Client: The target is a lipoprotein from Sphingomonadales: MRPWILGSGLCLAPLLLAGCSGTHEPPRLTEKQTSELERALAGKVPGEKTSCVNRESQSNLTAISNSVLLYRVSRRLVYRNDLIGSCSGLSRGDTLIIRTWGSQYCRGDQITSADLMTGMVTGNCALGDFTPYRAPSK

The starting nanobody, numbered sequentially, is: QLQLVESGGGLVQAGGSLRLSCTASGSVYLMGWFRQGPGKEREFVAVIFVSDGVTYYVDSVKGRFTISRDNAKNTLYLQMNSLKSEDTAVYYCAASAGGEMTIDYWGKGTRVTVSS

Predicted complex (target, then binder):
Amino acid sequence: MRPWILGSGLCLAPLLLAGCSGTHEPPRLTEKQTSELERALAGKVPGEKTSCVNRESQSNLTAISNSVLLYRVSRRLVYRNDLIGSCSGLSRGDTLIIRTWGSQYCRGDQITSADLMTGMVTGNCALGDFTPYRAPSK
Amino acid sequence: QLQLVESGGGLVQAGGSLRLSCTASGSVYLMGWFRQGPGKEREFVAVIFVSDGVTYYVDSVKGRFTISRDNAKNTLYLQMNSLKSEDTAVYYCAASAGGEMTIDYWGKGTRVTVSS
Repeated sequence: MRPWILGSGLCLAPLLLAGCSGTHEPPRLTEKQTSELERALAGKVPGEKTSCVNRESQSNLTAISNSVLLYRVSRRLVYRNDLIGSCSGLSRGDTLIIRTWGSQYCRGDQITSADLMTGMVTGNCALGDFTPYRAPSK
Repeated sequence: QLQLVESGGGLVQAGGSLRLSCTASGSVYLMGWFRQGPGKEREFVAVIFVSDGVTYYVDSVKGRFTISRDNAKNTLYLQMNSLKSEDTAVYYCAASAGGEMTIDYWGKGTRVTVSS
């Protein structure tokens, strides 16, 4: 039984870090996935997490693993998103299907991973917070 | 922001046909149809990739539904033949504007009811 998979805010039973401030168990990345992530974030400095980011035309949201996404806004700005849960199939290139309600991606937006060649859903998860990684000025 | 506007939903008898349309307000990498039946989760129906016209369908509609796109009008179509009561759903147009691996733009949906 995993108490940290309880919904945010109300984790009273049992009193296992019911603070919903509980540390999300970080996903374990393979060596190749770790290297890909490091290359994508190289030369950039992390900033304060945010719950929502604007959807920009021409930017893309891609999977590093079944539980880590990158949102590349520009050469100077990339967001890391550690998913709530995991979406099986993302690491093999399945399509991200994101239900959004406006012009932003926000924490809690539901994600389905799917193999569009067969039409099969391969996972369900949700966006976590976004950590910005910015290239320093100059 | 990309906007998607569906039309063509309605009431039709089992065995009948209906054509849905969806017009996109800007450039897209792919367009497709999803549907949500009463009490069900939203499910994939069909997709077409803009760059090469490749299509994929969920098995339950193969041979009955045809997805196509008019590039000049930036309009997606779903021709639905041999309709069954199980096809009753709200049909959503969907699109990707940022690449072929993410579907994150949605229309408001058009209702299709198939009476038996």

Consultant: All structures and effects here come from computation, not experiment.

Client: Would I to V at position 103 of the binder disrupt binding?

Consultant: Yes, predicted binding is severely disrupted. I103 rests against target T95 and I97 and makes backbone hydrogen bonds with target L96 and I98. The variant has no reliable pose. Valine is one carbon smaller and may underfill this spot.

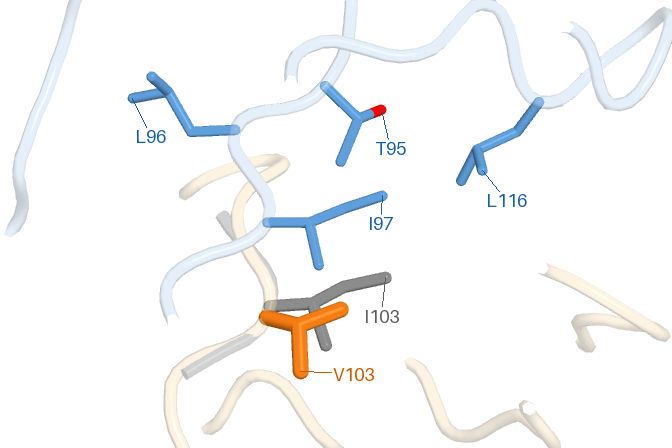
I to V at position 103 near target T95, I97 and L116, with the old side chain gray, the new orange and target residues blue. Only one of the repeated predictions is pictured each time, with dashes for its possible hydrogen bonds; the discussion ignores those that don't recur across predictions.

Client: Would V to T at position 28 leave the nanobody binding any differently?

Consultant: No, essentially no differently in the prediction. Neither residue keeps contact with the target, which probably makes the hydroxyl harmless. Binder Q1 gains packing against target R55, but the substitution is not kept.

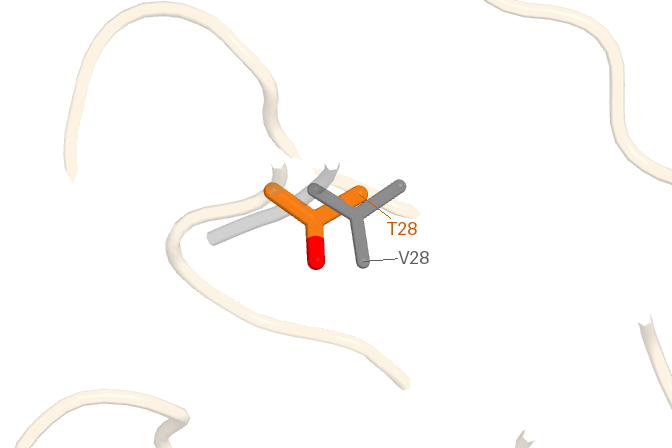
V to T at position 28, with no target residue close enough to show.

Client: I'm tempted to drop Y to W at position 56. Would I miss a better binder?

Consultant: No, drop it; predicted binding declines sharply. Y56 lies against target L116 and M117, whereas the variant cannot be placed confidently. The larger ring may not fit that hydrophobic loop.

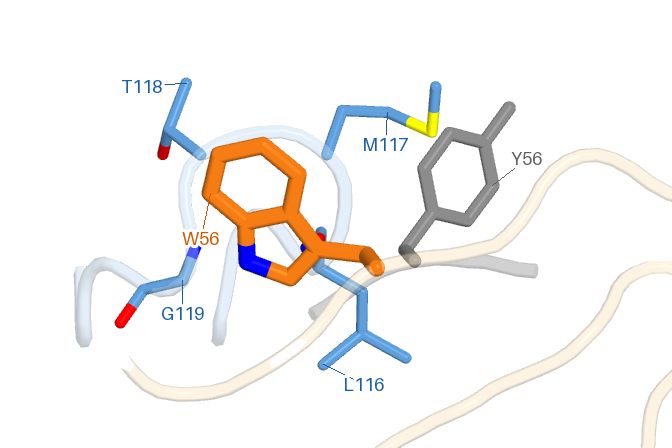
Y to W at position 56, near target L116 and M117.

Client: Would Y to E at position 56, G to Y at 98 and I to T at 103 disrupt binding?

Consultant: Yes, modelled binding is far worse, with no dependable pose. G98 only grazes target S59 and N60, but Y56 and I103 cover hydrophobic target side chains, which more polar replacements probably suit poorly. Their separate effects are unresolved here.

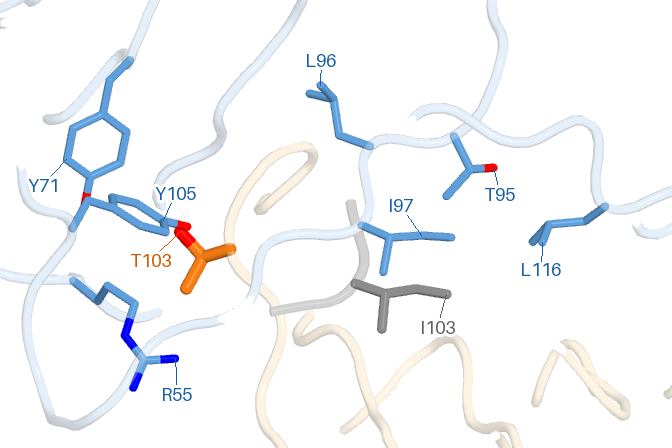
I to T at position 103, near target T95, L96 and I97.

Client: Would A to Y at position 97 make the nanobody bind differently?

Consultant: Yes, it is predicted to bind more weakly. A97 has no lasting target contact and the variant's placement is uncertain, so contacts don't explain the loss.

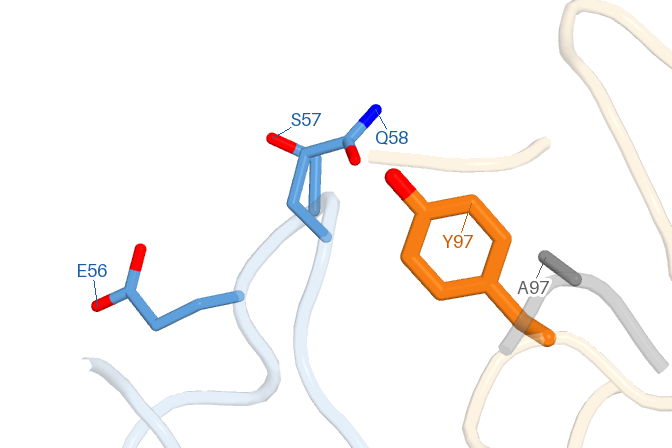
A to Y at position 97, near target E56, S57 and Q58.

Client: Would I miss a better binder by dropping Y to F at position 56, G to Q at 98 and T to W at 102?

Consultant: No, expected binding falls steeply. T102 hydrogen-bonds to the backbone of target L61 and nestles against target L96 and I98; the variant finds no convincing pose. Tryptophan may be too bulky there, though losing the Y56 hydroxyl or the flexibility of G98 could also matter.

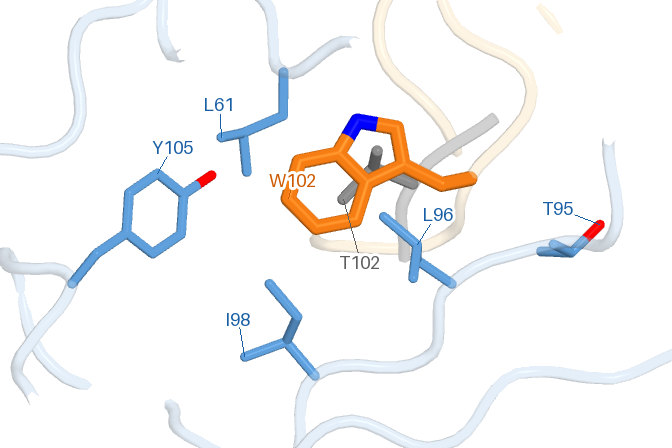
T to W at position 102, near target L61, L96 and I98.

Client: Would Y to D at position 105 disrupt binding?

Consultant: No, predicted binding looks undisturbed. Binder Y105 leans on target R55; aspartate forms a salt bridge with it instead, and binder D104 gains one too. Charge pairing seems to offset the lost packing. The starting design remains the best so far.

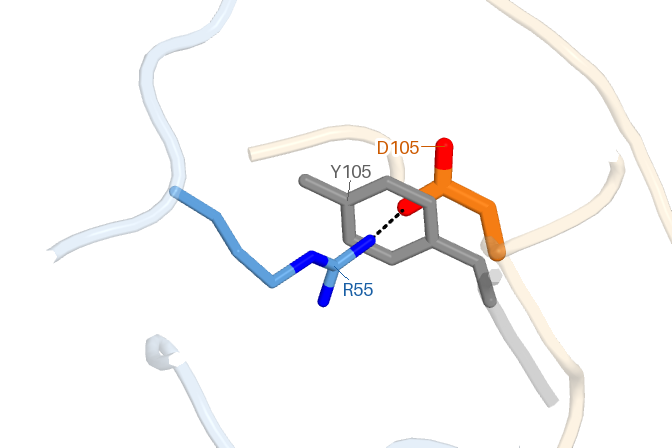
Y to D at position 105, beside target R55.

Client: Would M to S at position 101, D to Y at 104 and Y to D at 105 change binding?

Consultant: Yes, computed binding is weaker, and the pose uncertain. M101 pairs backbones with target L96, while D104 hydrogen-bonds to target R55, T100 and Y105. Since aspartate at 105 is tolerated alone, the other substitutions, or the combination, are likelier causes.

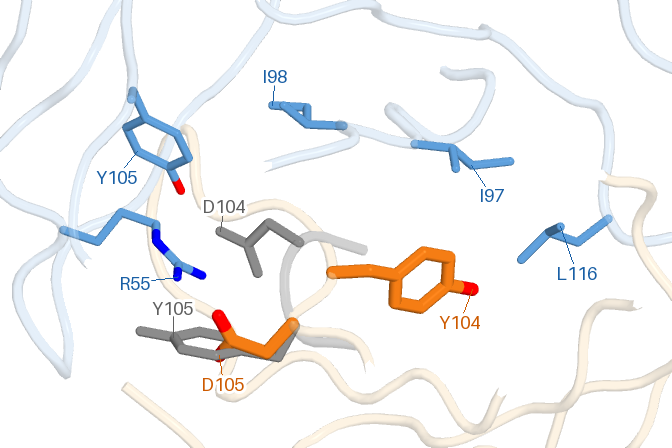
D to Y at position 104 and Y to D at 105, near target R55, I98 and Y105.

Client: I'm tempted to drop I to T at position 103 on its own. Would I miss a better binder?

Consultant: No, predicted binding declines greatly. Isoleucine's contacts with the target strand give way to no trustworthy pose. Threonine is branched like isoleucine but, like valine, shorter, suggesting that reach matters.

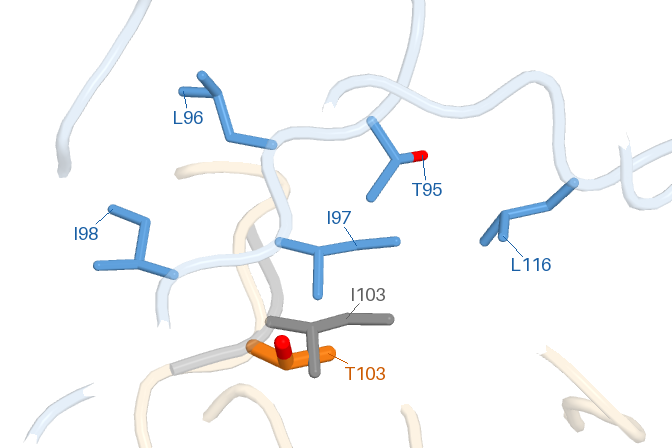
I to T at position 103, near target T95, I97 and I98.

Client: Would T to V at position 102 disrupt binding?

Consultant: No, it enhances predicted binding. Valine gives up the hydrogen bond to target L61 and packs against that residue, as well as L96 and I98. A methyl in place of a hydroxyl probably suits these nonpolar neighbours without adding bulk. This becomes the best design so far.

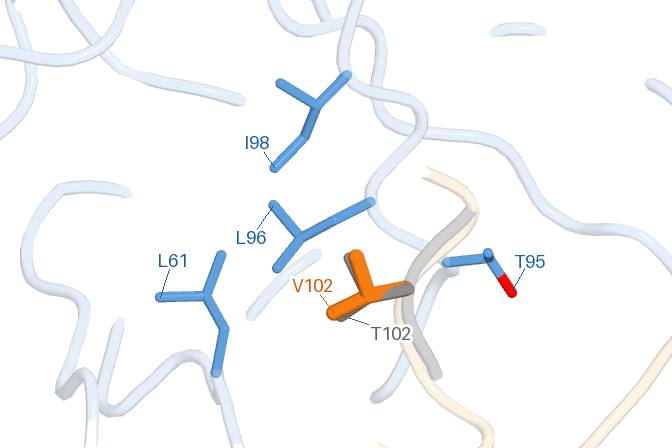
T to V at position 102, near target L61, L96 and I98.

Client: On that design, would Y to H at position 56, I to Y at 103 and Y to D at 105 change binding?

Consultant: Yes, it is modelled as binding more weakly, in a different pose. H56 keeps target L116 but loses M117. Y103 leaves the target strand for L116 and G119, hydrogen-bonding to the L116 backbone, and D105 holds no stable contact. The lost strand pairing may outweigh the new contacts.

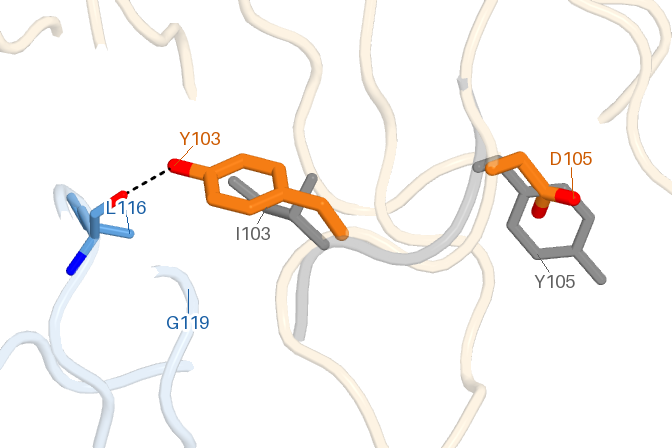
I to Y at position 103 and Y to D at 105, with target L116 and G119.

Client: Would dropping M to S at position 101, I to E at 103 and Y to Q at 105 mean missing a better binder?

Consultant: No, drop them; expected binding is much weaker. The original residues contact target G93, T95, L96, I98 and R55; the variant has no credible pose. A charge beside the hydrophobic strand could be costly, but that substitution isn't isolated.

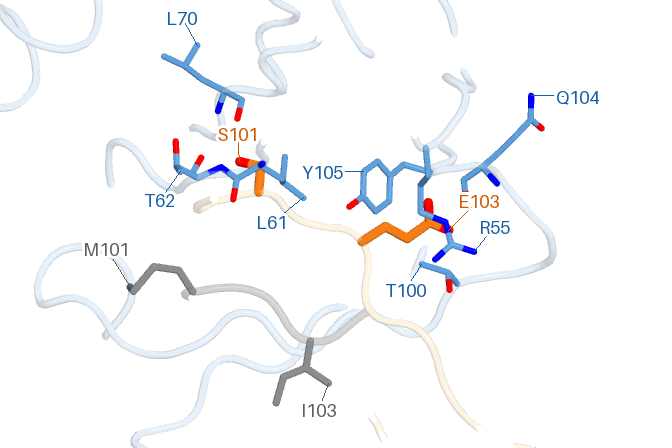
I to E at position 103 and M to S at 101, with target R55, L61 and Y105.

Client: Would V to Y at position 47 disrupt binding?

Consultant: Yes, predicted binding suffers badly. Both residues touch target L116, and tyrosine even adds a hydrogen bond to its backbone, so the contacts don't account for this. Crowding is one possibility.

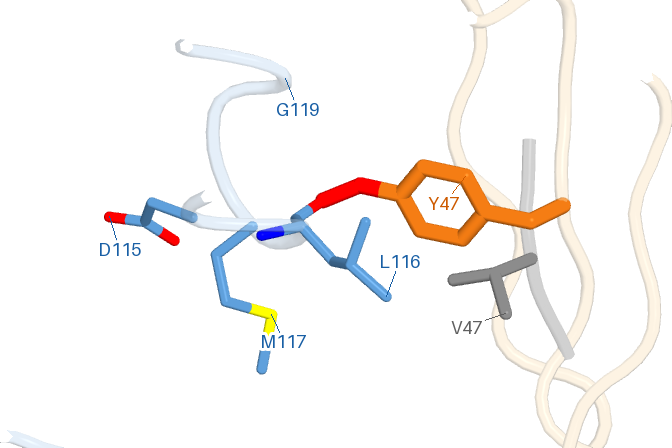
V to Y at position 47, near target L116, M117 and G119.

Client: Would Y to P at position 29, V to A at 54 and M to N at 101 make it bind differently?

Consultant: Yes, it is predicted to bind more strongly. Positions 29 and 54 make no persistent target contact before or after. N101 retains the backbone hydrogen bond with target L96 but loses methionine's packing against G93. These contacts don't explain the gain, and no single substitution can be credited. All three join the best design so far.

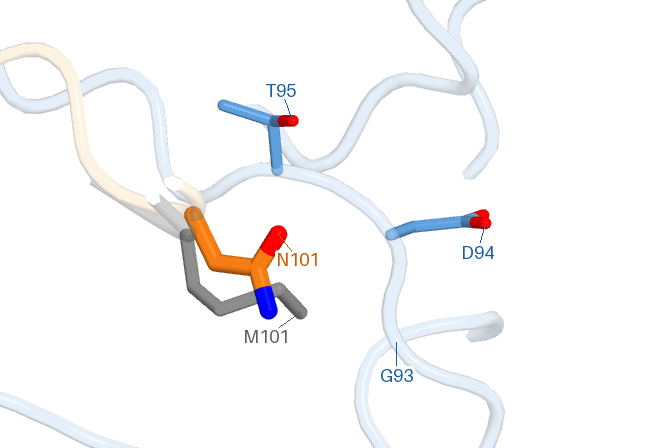
M to N at position 101, near target G93, D94 and T95.

Client: I'm tempted to drop F to Y at position 49. Would I miss a better binder?

Consultant: Yes, keep it; predicted binding improves. F49 has no consistent target contact, whereas tyrosine brushes target T95 and L116, and binder Y56 gains packing against L116. The hydroxyl may help settle this patch, though such light contacts leave that uncertain.

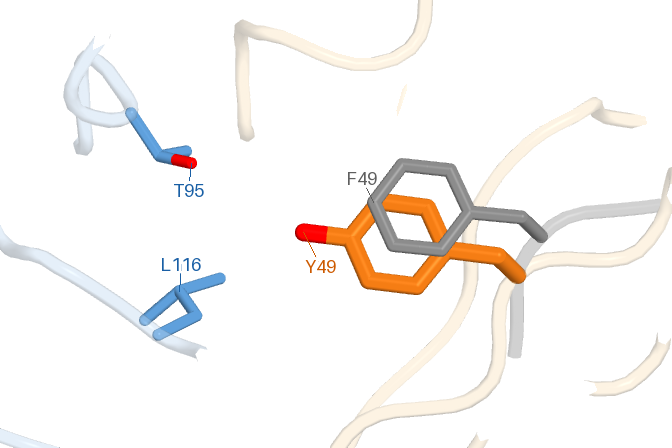
F to Y at position 49, near target T95 and L116.

Client: Which design is best overall?

Consultant: The one carrying P29, Y49, A54, N101 and V102, predicted to bind far better than the start, with a confidently modelled interface: QLQLVESGGGLVQAGGSLRLSCTASGSVPLMGWFRQGPGKEREFVAVIYVSDGATYYVDSVKGRFTISRDNAKNTLYLQMNSLKSEDTAVYYCAASAGGENVIDYWGKGTRVTVSS

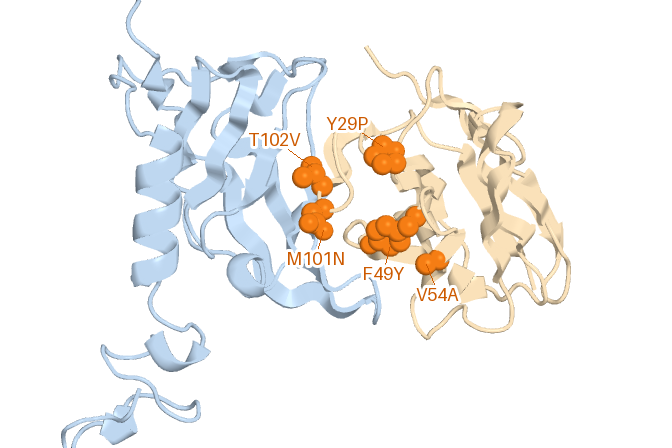
The final complex, with the target pale blue, the binder pale orange and side chains differing from the start as orange spheres.

Client: What does this target want from a binder?

Consultant: The predictions favor backbone pairing of binder positions 101 and 103 with target L96 and I98, supported by well-fitted hydrophobic side chains: valine at 102 and isoleucine at 103. Binder F34 and W106 cover target I97, while F44, V47 and Y56 meet the target's L116 loop, with tyrosine preferred nearby at 49. Binder D104 supplies hydrogen bonds, and position 105 accepts tyrosine or aspartate opposite target R55.

They disfavor shorter or polar residues at binder position 103, tyrosine at 47 or 97, and tryptophan at 56. Tryptophan at 102 and tyrosine at 104 are suspect too, but appear only in combinations.